# Stepwise changes to a minibinder against a psyllid thioesterase

The target was acyl-coenzyme A thioesterase 13-like isoform X1 from Psyllidae.

Target sequence: MLGTYLLCVSTARLCTKLKPNPERLYCKFSQQKMDIKGVSGILQKMIDHGGHDTILKKVQIVEVKDDGTCKAELHIDQEHTNIFGTLHGGYIATLVDIITSLALFAHPRQGKGVSVNLNVSYLKPAKKGDDIVIEATTSKAGRTLAYLDCKIYIKQSCELVATASHCKFIRED

Starting minibinder: MSEDDRDLLEEMQEFQAEMERGLEENPDEFDEEELADAREMIRRYAEIVRRFESGEATAQDAAVDFIVLMMNH

Predicted structure:
Amino acid sequence: MLGTYLLCVSTARLCTKLKPNPERLYCKFSQQKMDIKGVSGILQKMIDHGGHDTILKKVQIVEVKDDGTCKAELHIDQEHTNIFGTLHGGYIATLVDIITSLALFAHPRQGKGVSVNLNVSYLKPAKKGDDIVIEATTSKAGRTLAYLDCKIYIKQSCELVATASHCKFIRED
Amino acid sequence: MSEDDRDLLEEMQEFQAEMERGLEENPDEFDEEELADAREMIRRYAEIVRRFESGEATAQDAAVDFIVLMMNH
Repeated sequence: MLGTYLLCVSTARLCTKLKPNPERLYCKFSQQKMDIKGVSGILQKMIDHGGHDTILKKVQIVEVKDDGTCKAELHIDQEHTNIFGTLHGGYIATLVDIITSLALFAHPRQGKGVSVNLNVSYLKPAKKGDDIVIEATTSKAGRTLAYLDCKIYIKQSCELVATASHCKFIRED
Repeated sequence: MSEDDRDLLEEMQEFQAEMERGLEENPDEFDEEELADAREMIRRYAEIVRRFESGEATAQDAAVDFIVLMMNH
């Protein structure tokens, strides 16, 4: 399976050749508020597609706000850890990428698009058996760029595991 | 079906027709792989429209399915 960027570019190219503008339909669908059911549905469809996204199957969306906020929870099992038994740094980056993207779908501007950058600061290890919260917010969704923030923390202690920023290119025609 | 849902359905149906017309009128702009991908995308989109029109899917369900379709193509 090609990466998310390649899939988005391929779809845009097909729509260009077919003449209709998918942005118009995105605009119409953005008038549908995405609540926890809608956001959880997107995540489930990603998981059902199979492949790498199945590692997200134990992530639970627990809060969605219409200002572009998405909060998820995960109980850390063996499959989420590196060889040292701590939450894998690459999986942390995956959580940031996906949960911030889901948060943007809850924002009135409902963005789709490609990542410009993803920046993660790893602050404290989390380990197998920990419960973590992944809290993503949309700081700004402009005409061209969306700026998303994320923090991951231990549910019980509120100790920060990671903080992150994610900038996505969102097109408006 | 509400007035808002009817308006949405009309936009979805027009988008479907535009894609179908674009493929039928300009097939030479696609290579063989692109043509197969376009037909599959149109087929999956048509199913989204059908489910929404029949009441089998809500407007939110259709939005979710459309978002996922665009992410996978």

All structures and binding effects described here were predictions from computer models, not measurements.

## Step 1: V64I

V64I added a carbon to a residue in the binder's third helix that lay against target M34, G38, I42 and K45. Predicted binding was unchanged, and valine was retained. Isoleucine reached the same residues except M34, so its extra bulk apparently found no more surface to cover.

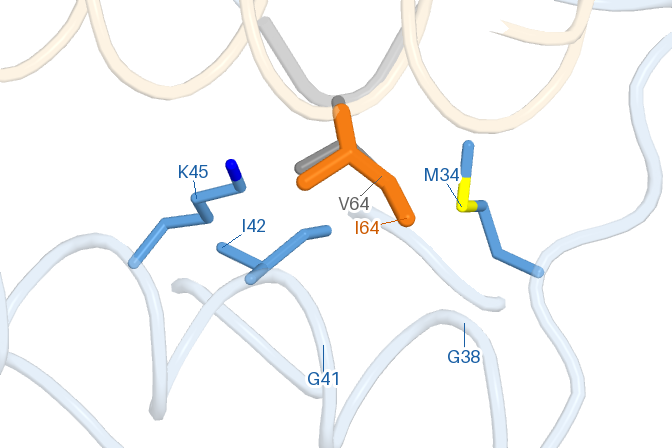
V64I beside target M34, G38, I42 and K45, with the old side chain gray, the new one orange and target residues blue. These views use one predicted model apiece and draw its polar contacts as dashes; the text follows the consensus of the predictions, so the two can differ.

## Step 2: A59W and H73F

A59W enlarged a third-helix residue touching target Q32, while H73F replaced the binder's last residue, which touched target T11 and hydrogen-bonded to it through the backbone. The pair was predicted to impair binding and was discarded. The variant could not be placed reliably on the target, leaving the responsible change unidentified.

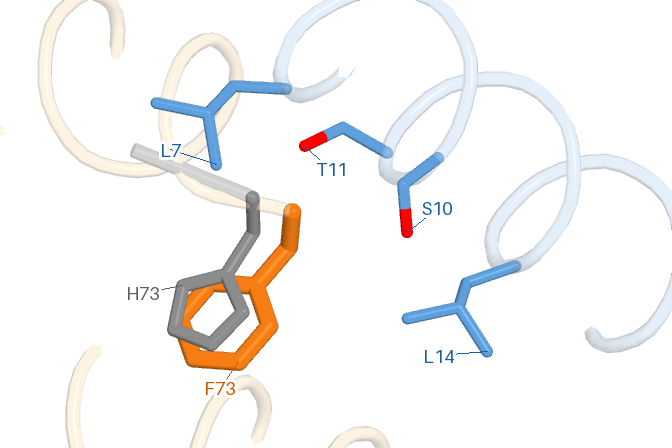
H73F near target L7, S10, T11 and L14, with the variant overlaid on the earlier design's pose.

## Step 3: E11Q and A59L

E11Q removed the charge from a first-helix residue that formed a salt bridge with target R24 and rested on K28. A59L lengthened the side chain beside target Q32. Predicted binding stayed about the same, and neither was kept. Q11 only grazed target L25, while L59 reached F29 as well as Q32. New hydrophobic contact may have offset the lost salt bridge, or both may have mattered little.

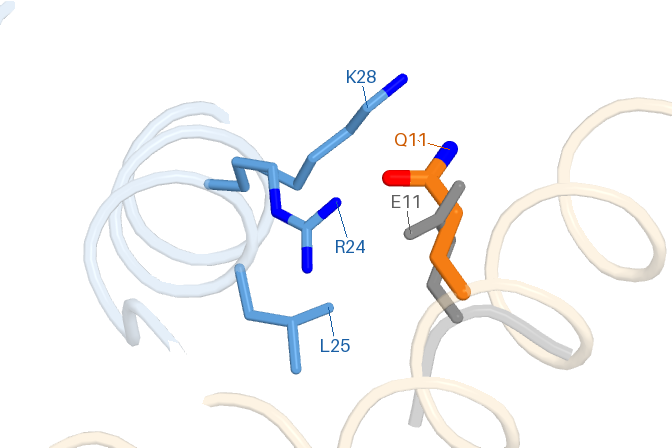
E11Q with target R24, L25 and K28.

## Step 4: M19L and Y45H

M19L altered a first-helix residue lying on target L18 and P20, and Y45H shrank a second-helix ring that met target L25. Predicted binding was improved, making this the best design so far. L19 retained only P20 and H45 scarcely reached L25, but binder E18 gained a hydrogen bond to the backbone of target N21. The smaller side chains may have let the binder settle differently, although neither could be credited alone.

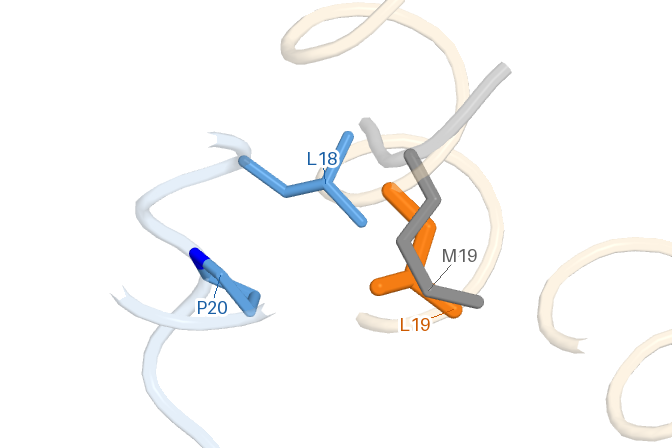
M19L next to target L18 and P20.

## Step 5: L19R

L19R put a long, charged side chain where binder L19 touched target P20. Predicted binding held steady, so leucine stayed. Arginine lay along target L18 and P20 and hydrogen-bonded to their backbones, but binder E18 lost its bond to target N21. These gains and losses may have cancelled.

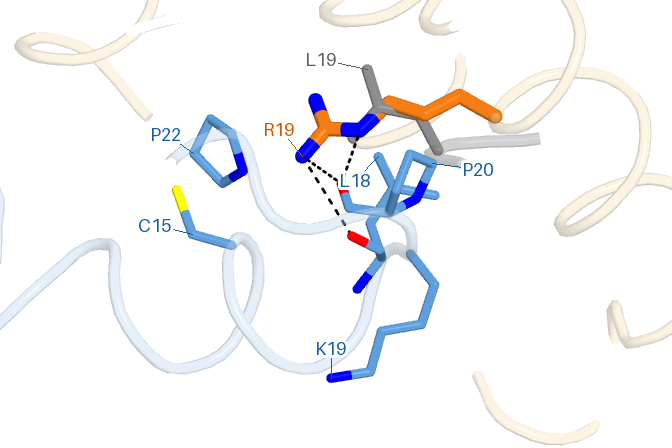
L19R among target C15, L18, K19, P20 and P22.

## Step 6: L8M and A62M

L8M in the first helix and A62M in the third placed methionines at two positions that contacted target F29. Together they were expected to reduce affinity, and both were dropped. No dependable bound arrangement emerged. Crowding around F29 was a possible cause, but there were no contacts to confirm it.

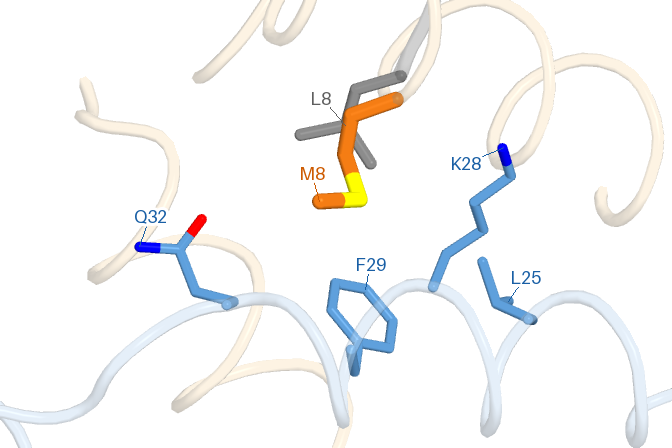
L8M near target L25, K28, F29 and Q32.

## Step 7: F30W

F30W enlarged a ring in the binder's first loop that rested on target L14, K17 and L18. There was no appreciable change in predicted binding, and phenylalanine remained. Tryptophan contacted K17 and L18 only, while a salt bridge to target R13 passed from binder E34 to D37. The larger ring seemed to rearrange contacts without net benefit.

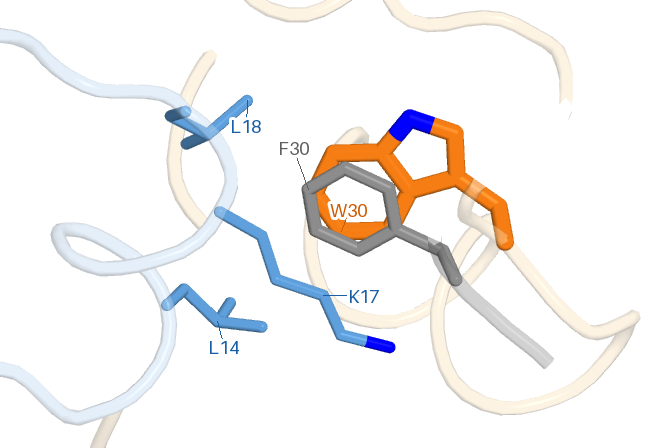
F30W beside target L14, K17 and L18.

## Step 8: A63F

A63F introduced an aromatic ring in the third helix, where alanine had touched only target F29. The change was expected to enhance affinity and joined the best design so far. F63 spread across target Y26, F29, S30 and M34. It probably filled space that a methyl group had left empty, burying nonpolar surface among aromatic and methionine side chains.

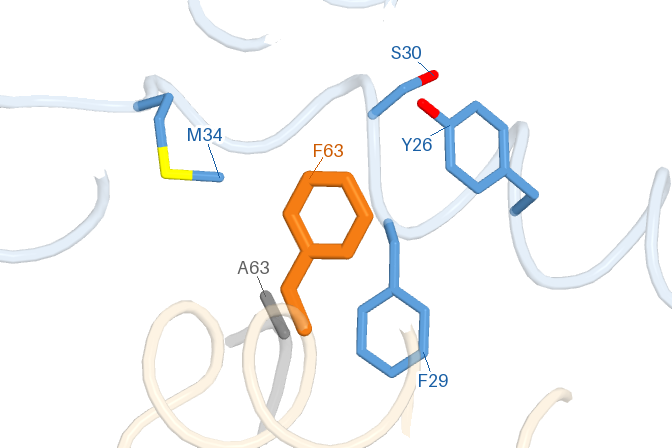
A63F with target Y26, F29, S30 and M34.

## Step 9: H73F

H73F was tried alone, with binder H73 now forming backbone hydrogen bonds to target R13 and L14. Predicted binding was unchanged, and histidine was kept. Phenylalanine preserved those bonds, which need no particular side chain, and also touched L14. This tolerance cast suspicion on A59W in step 2, although the surrounding design had since changed.

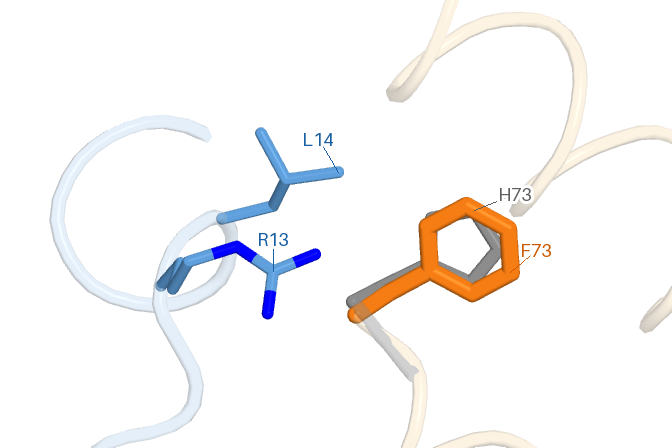
H73F alongside target R13 and L14.

## Step 10: F30M

F30M exchanged the binder's loop ring, then against target K17 and L18, for a flexible chain. Predicted binding remained comparable, and the change was not adopted. Methionine touched the same residues. Together with F30W, this suggested that the site accepted large hydrophobic side chains of various shapes.

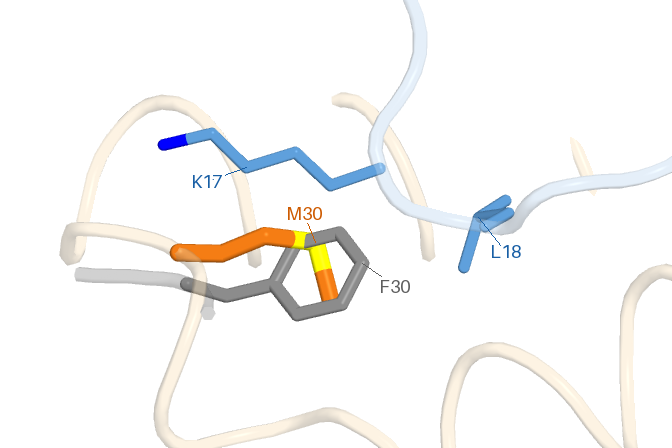
F30M against target K17 and L18.

## Step 11: F63I

F63I substituted a branched aliphatic side chain for the binder ring contacting target Y26, F29, S30 and M34. Predicted binding was reduced, so phenylalanine stayed. Isoleucine touched F29 and Q32 but no longer reached Y26, S30 or M34. Hydrophobicity alone was apparently insufficient without the ring's size and shape.

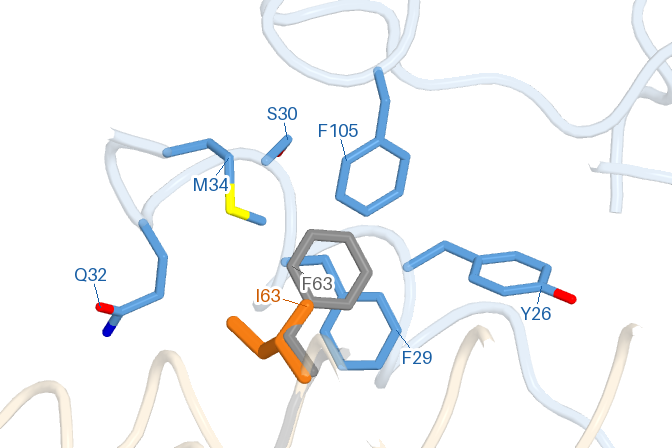
F63I among target Y26, F29, S30, Q32, M34 and F105.

## Step 12: A59E and M71T

A59E placed a charge beside target Q32, and M71T shortened a third-helix residue then lying on target Y5 and L6. The combination was predicted to impair binding and was set aside. E59 touched target F29 and Q32, while T71 left Y5 and L6 for K112. Either a carboxylate beside F29 or the loss of methionine's hydrophobic contacts could have been responsible.

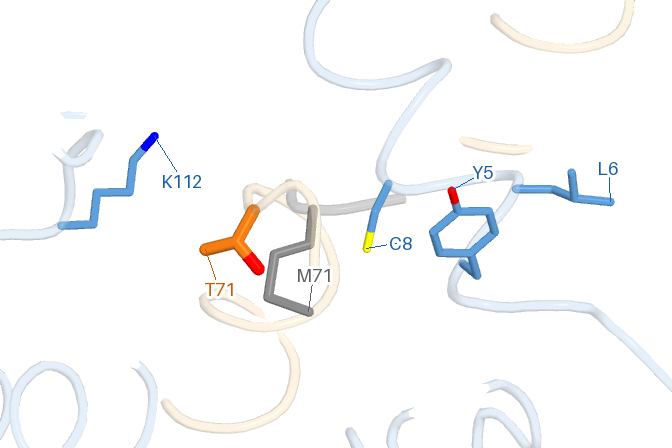
M71T with target Y5, L6, C8 and K112.

## Step 13: A59P

A59P put proline at the binder position facing target Q32. Predicted binding was essentially unaffected, and alanine remained. Proline preserved that contact and disturbed no others. It often disrupts helices, but was probably tolerated here because it lay near the start of one, where its missing backbone hydrogen matters little.

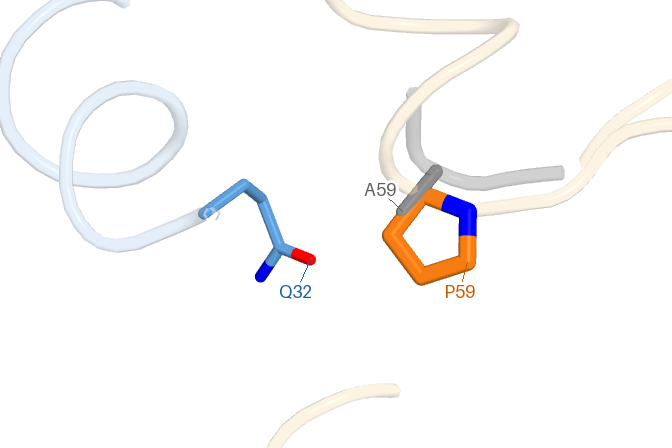
A59P next to target Q32.

## Step 14: N72L

N72L replaced a polar residue at the end of the third helix that only brushed target H49. Predicted binding was greatly improved, and this became the best design so far. Leucine itself merely grazed target C8, so its own contacts did not explain the gain. However, binder M70 newly touched target L7 and formed a backbone hydrogen bond with C8, and binder F63 reached target Q110. Leucine favors helices more than asparagine does and may have helped position the binder's end.

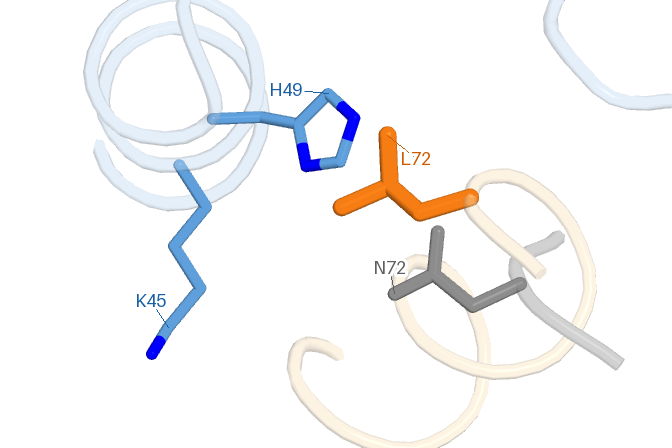
N72L near target K45 and H49.

## Step 15: V64A and L69F

V64A trimmed the binder residue touching target M34, G38, I42 and K45, while L69F enlarged a third-helix residue that scarcely met target T11. Predicted binding was about the same, and neither was carried forward. A64 retained I42 and K45, and F69 made no consistent contact. Binder M70 lost its contacts with target L7 and C8 at no evident cost, which weakened them as an explanation for step 14.

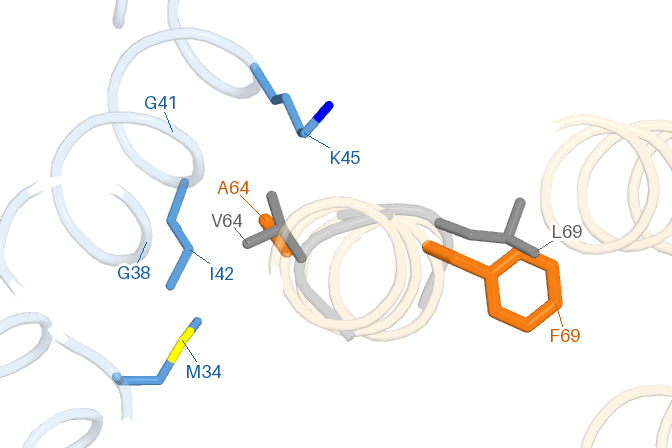
V64A and L69F, shown with target M34, G38, G41, I42 and K45.

## Step 16: F63L

F63L placed leucine where the binder's ring contacted target Y26, F29, S30, M34 and Q110. It was expected to reduce affinity sharply and was rejected. Leucine reached only F29 and M34. Like alanine and isoleucine, it missed Y26 and S30, supporting the inference that this site needed a broad ring to fill it.

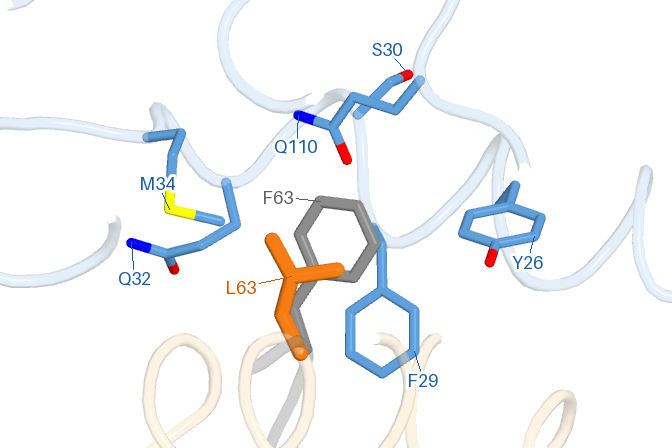
F63L among target Y26, F29, S30, Q32, M34 and Q110.

## Step 17: D7E and F15K

In the first helix, D7E lengthened an acidic residue that just reached target K28, and F15K replaced a ring covering target P20, N21, P22 and L25. Predicted binding was greatly reduced, and both were discarded. E7 formed a salt bridge with K28, but K15 touched only L25, and binder E11 lost its salt bridge to target R24. Losing aromatic contact with the prolines was a plausible cause, though neither change was tested alone.

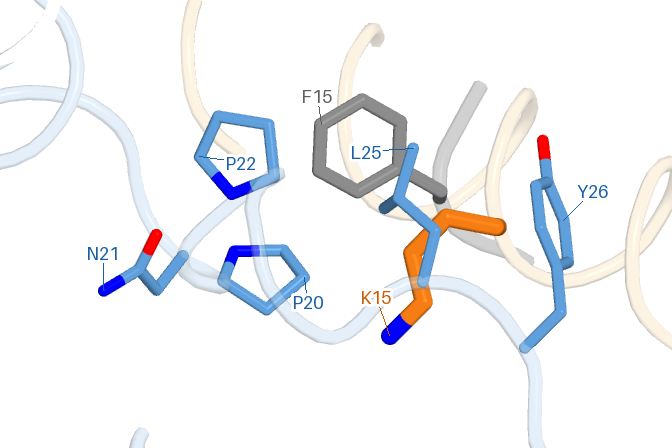
F15K beside target P20, N21, P22, L25 and Y26.

## What the predictions favored

The best design overall came from step 14 and carried M19L, Y45H, A63F and N72L. Its predicted binding was greatly improved over the start, and its interface was modelled with confidence.

Final minibinder: MSEDDRDLLEEMQEFQAELERGLEENPDEFDEEELADAREMIRRHAEIVRRFESGEATAQDAFVDFIVLMMLH

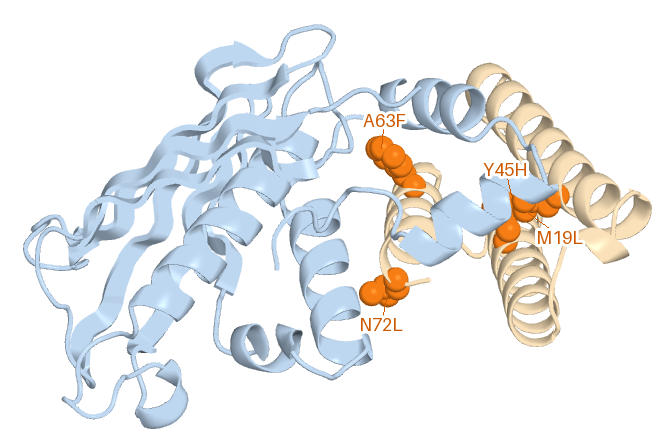
The final complex, with the target pale blue, the binder pale orange and side chains that differ from the start as orange spheres.

The predictions favored a largely hydrophobic face around target Y26 and F29. The clearest preference was for phenylalanine at binder position 63, with binder L8, M12, A62 and F66 also contacting target F29. Leucine was strongly preferred to asparagine at binder position 72, probably for indirect reasons, and binder L19 and H45 were favored as a pair.

Binder F15 covered target P20 and P22 and appeared worth preserving. Binder E11, E34 and D65 paired with target R24, K17 and K45, respectively, although no step isolated the value of these salt bridges. Binder position 30 accepted several large hydrophobic residues, while positions 64 and 73 tolerated the alternatives tried.

The predictions argued most directly against smaller aliphatic side chains at binder position 63. Evidence from paired changes also advised caution with lysine at 15, tryptophan or glutamate at 59, threonine at 71, and methionines at both 8 and 62.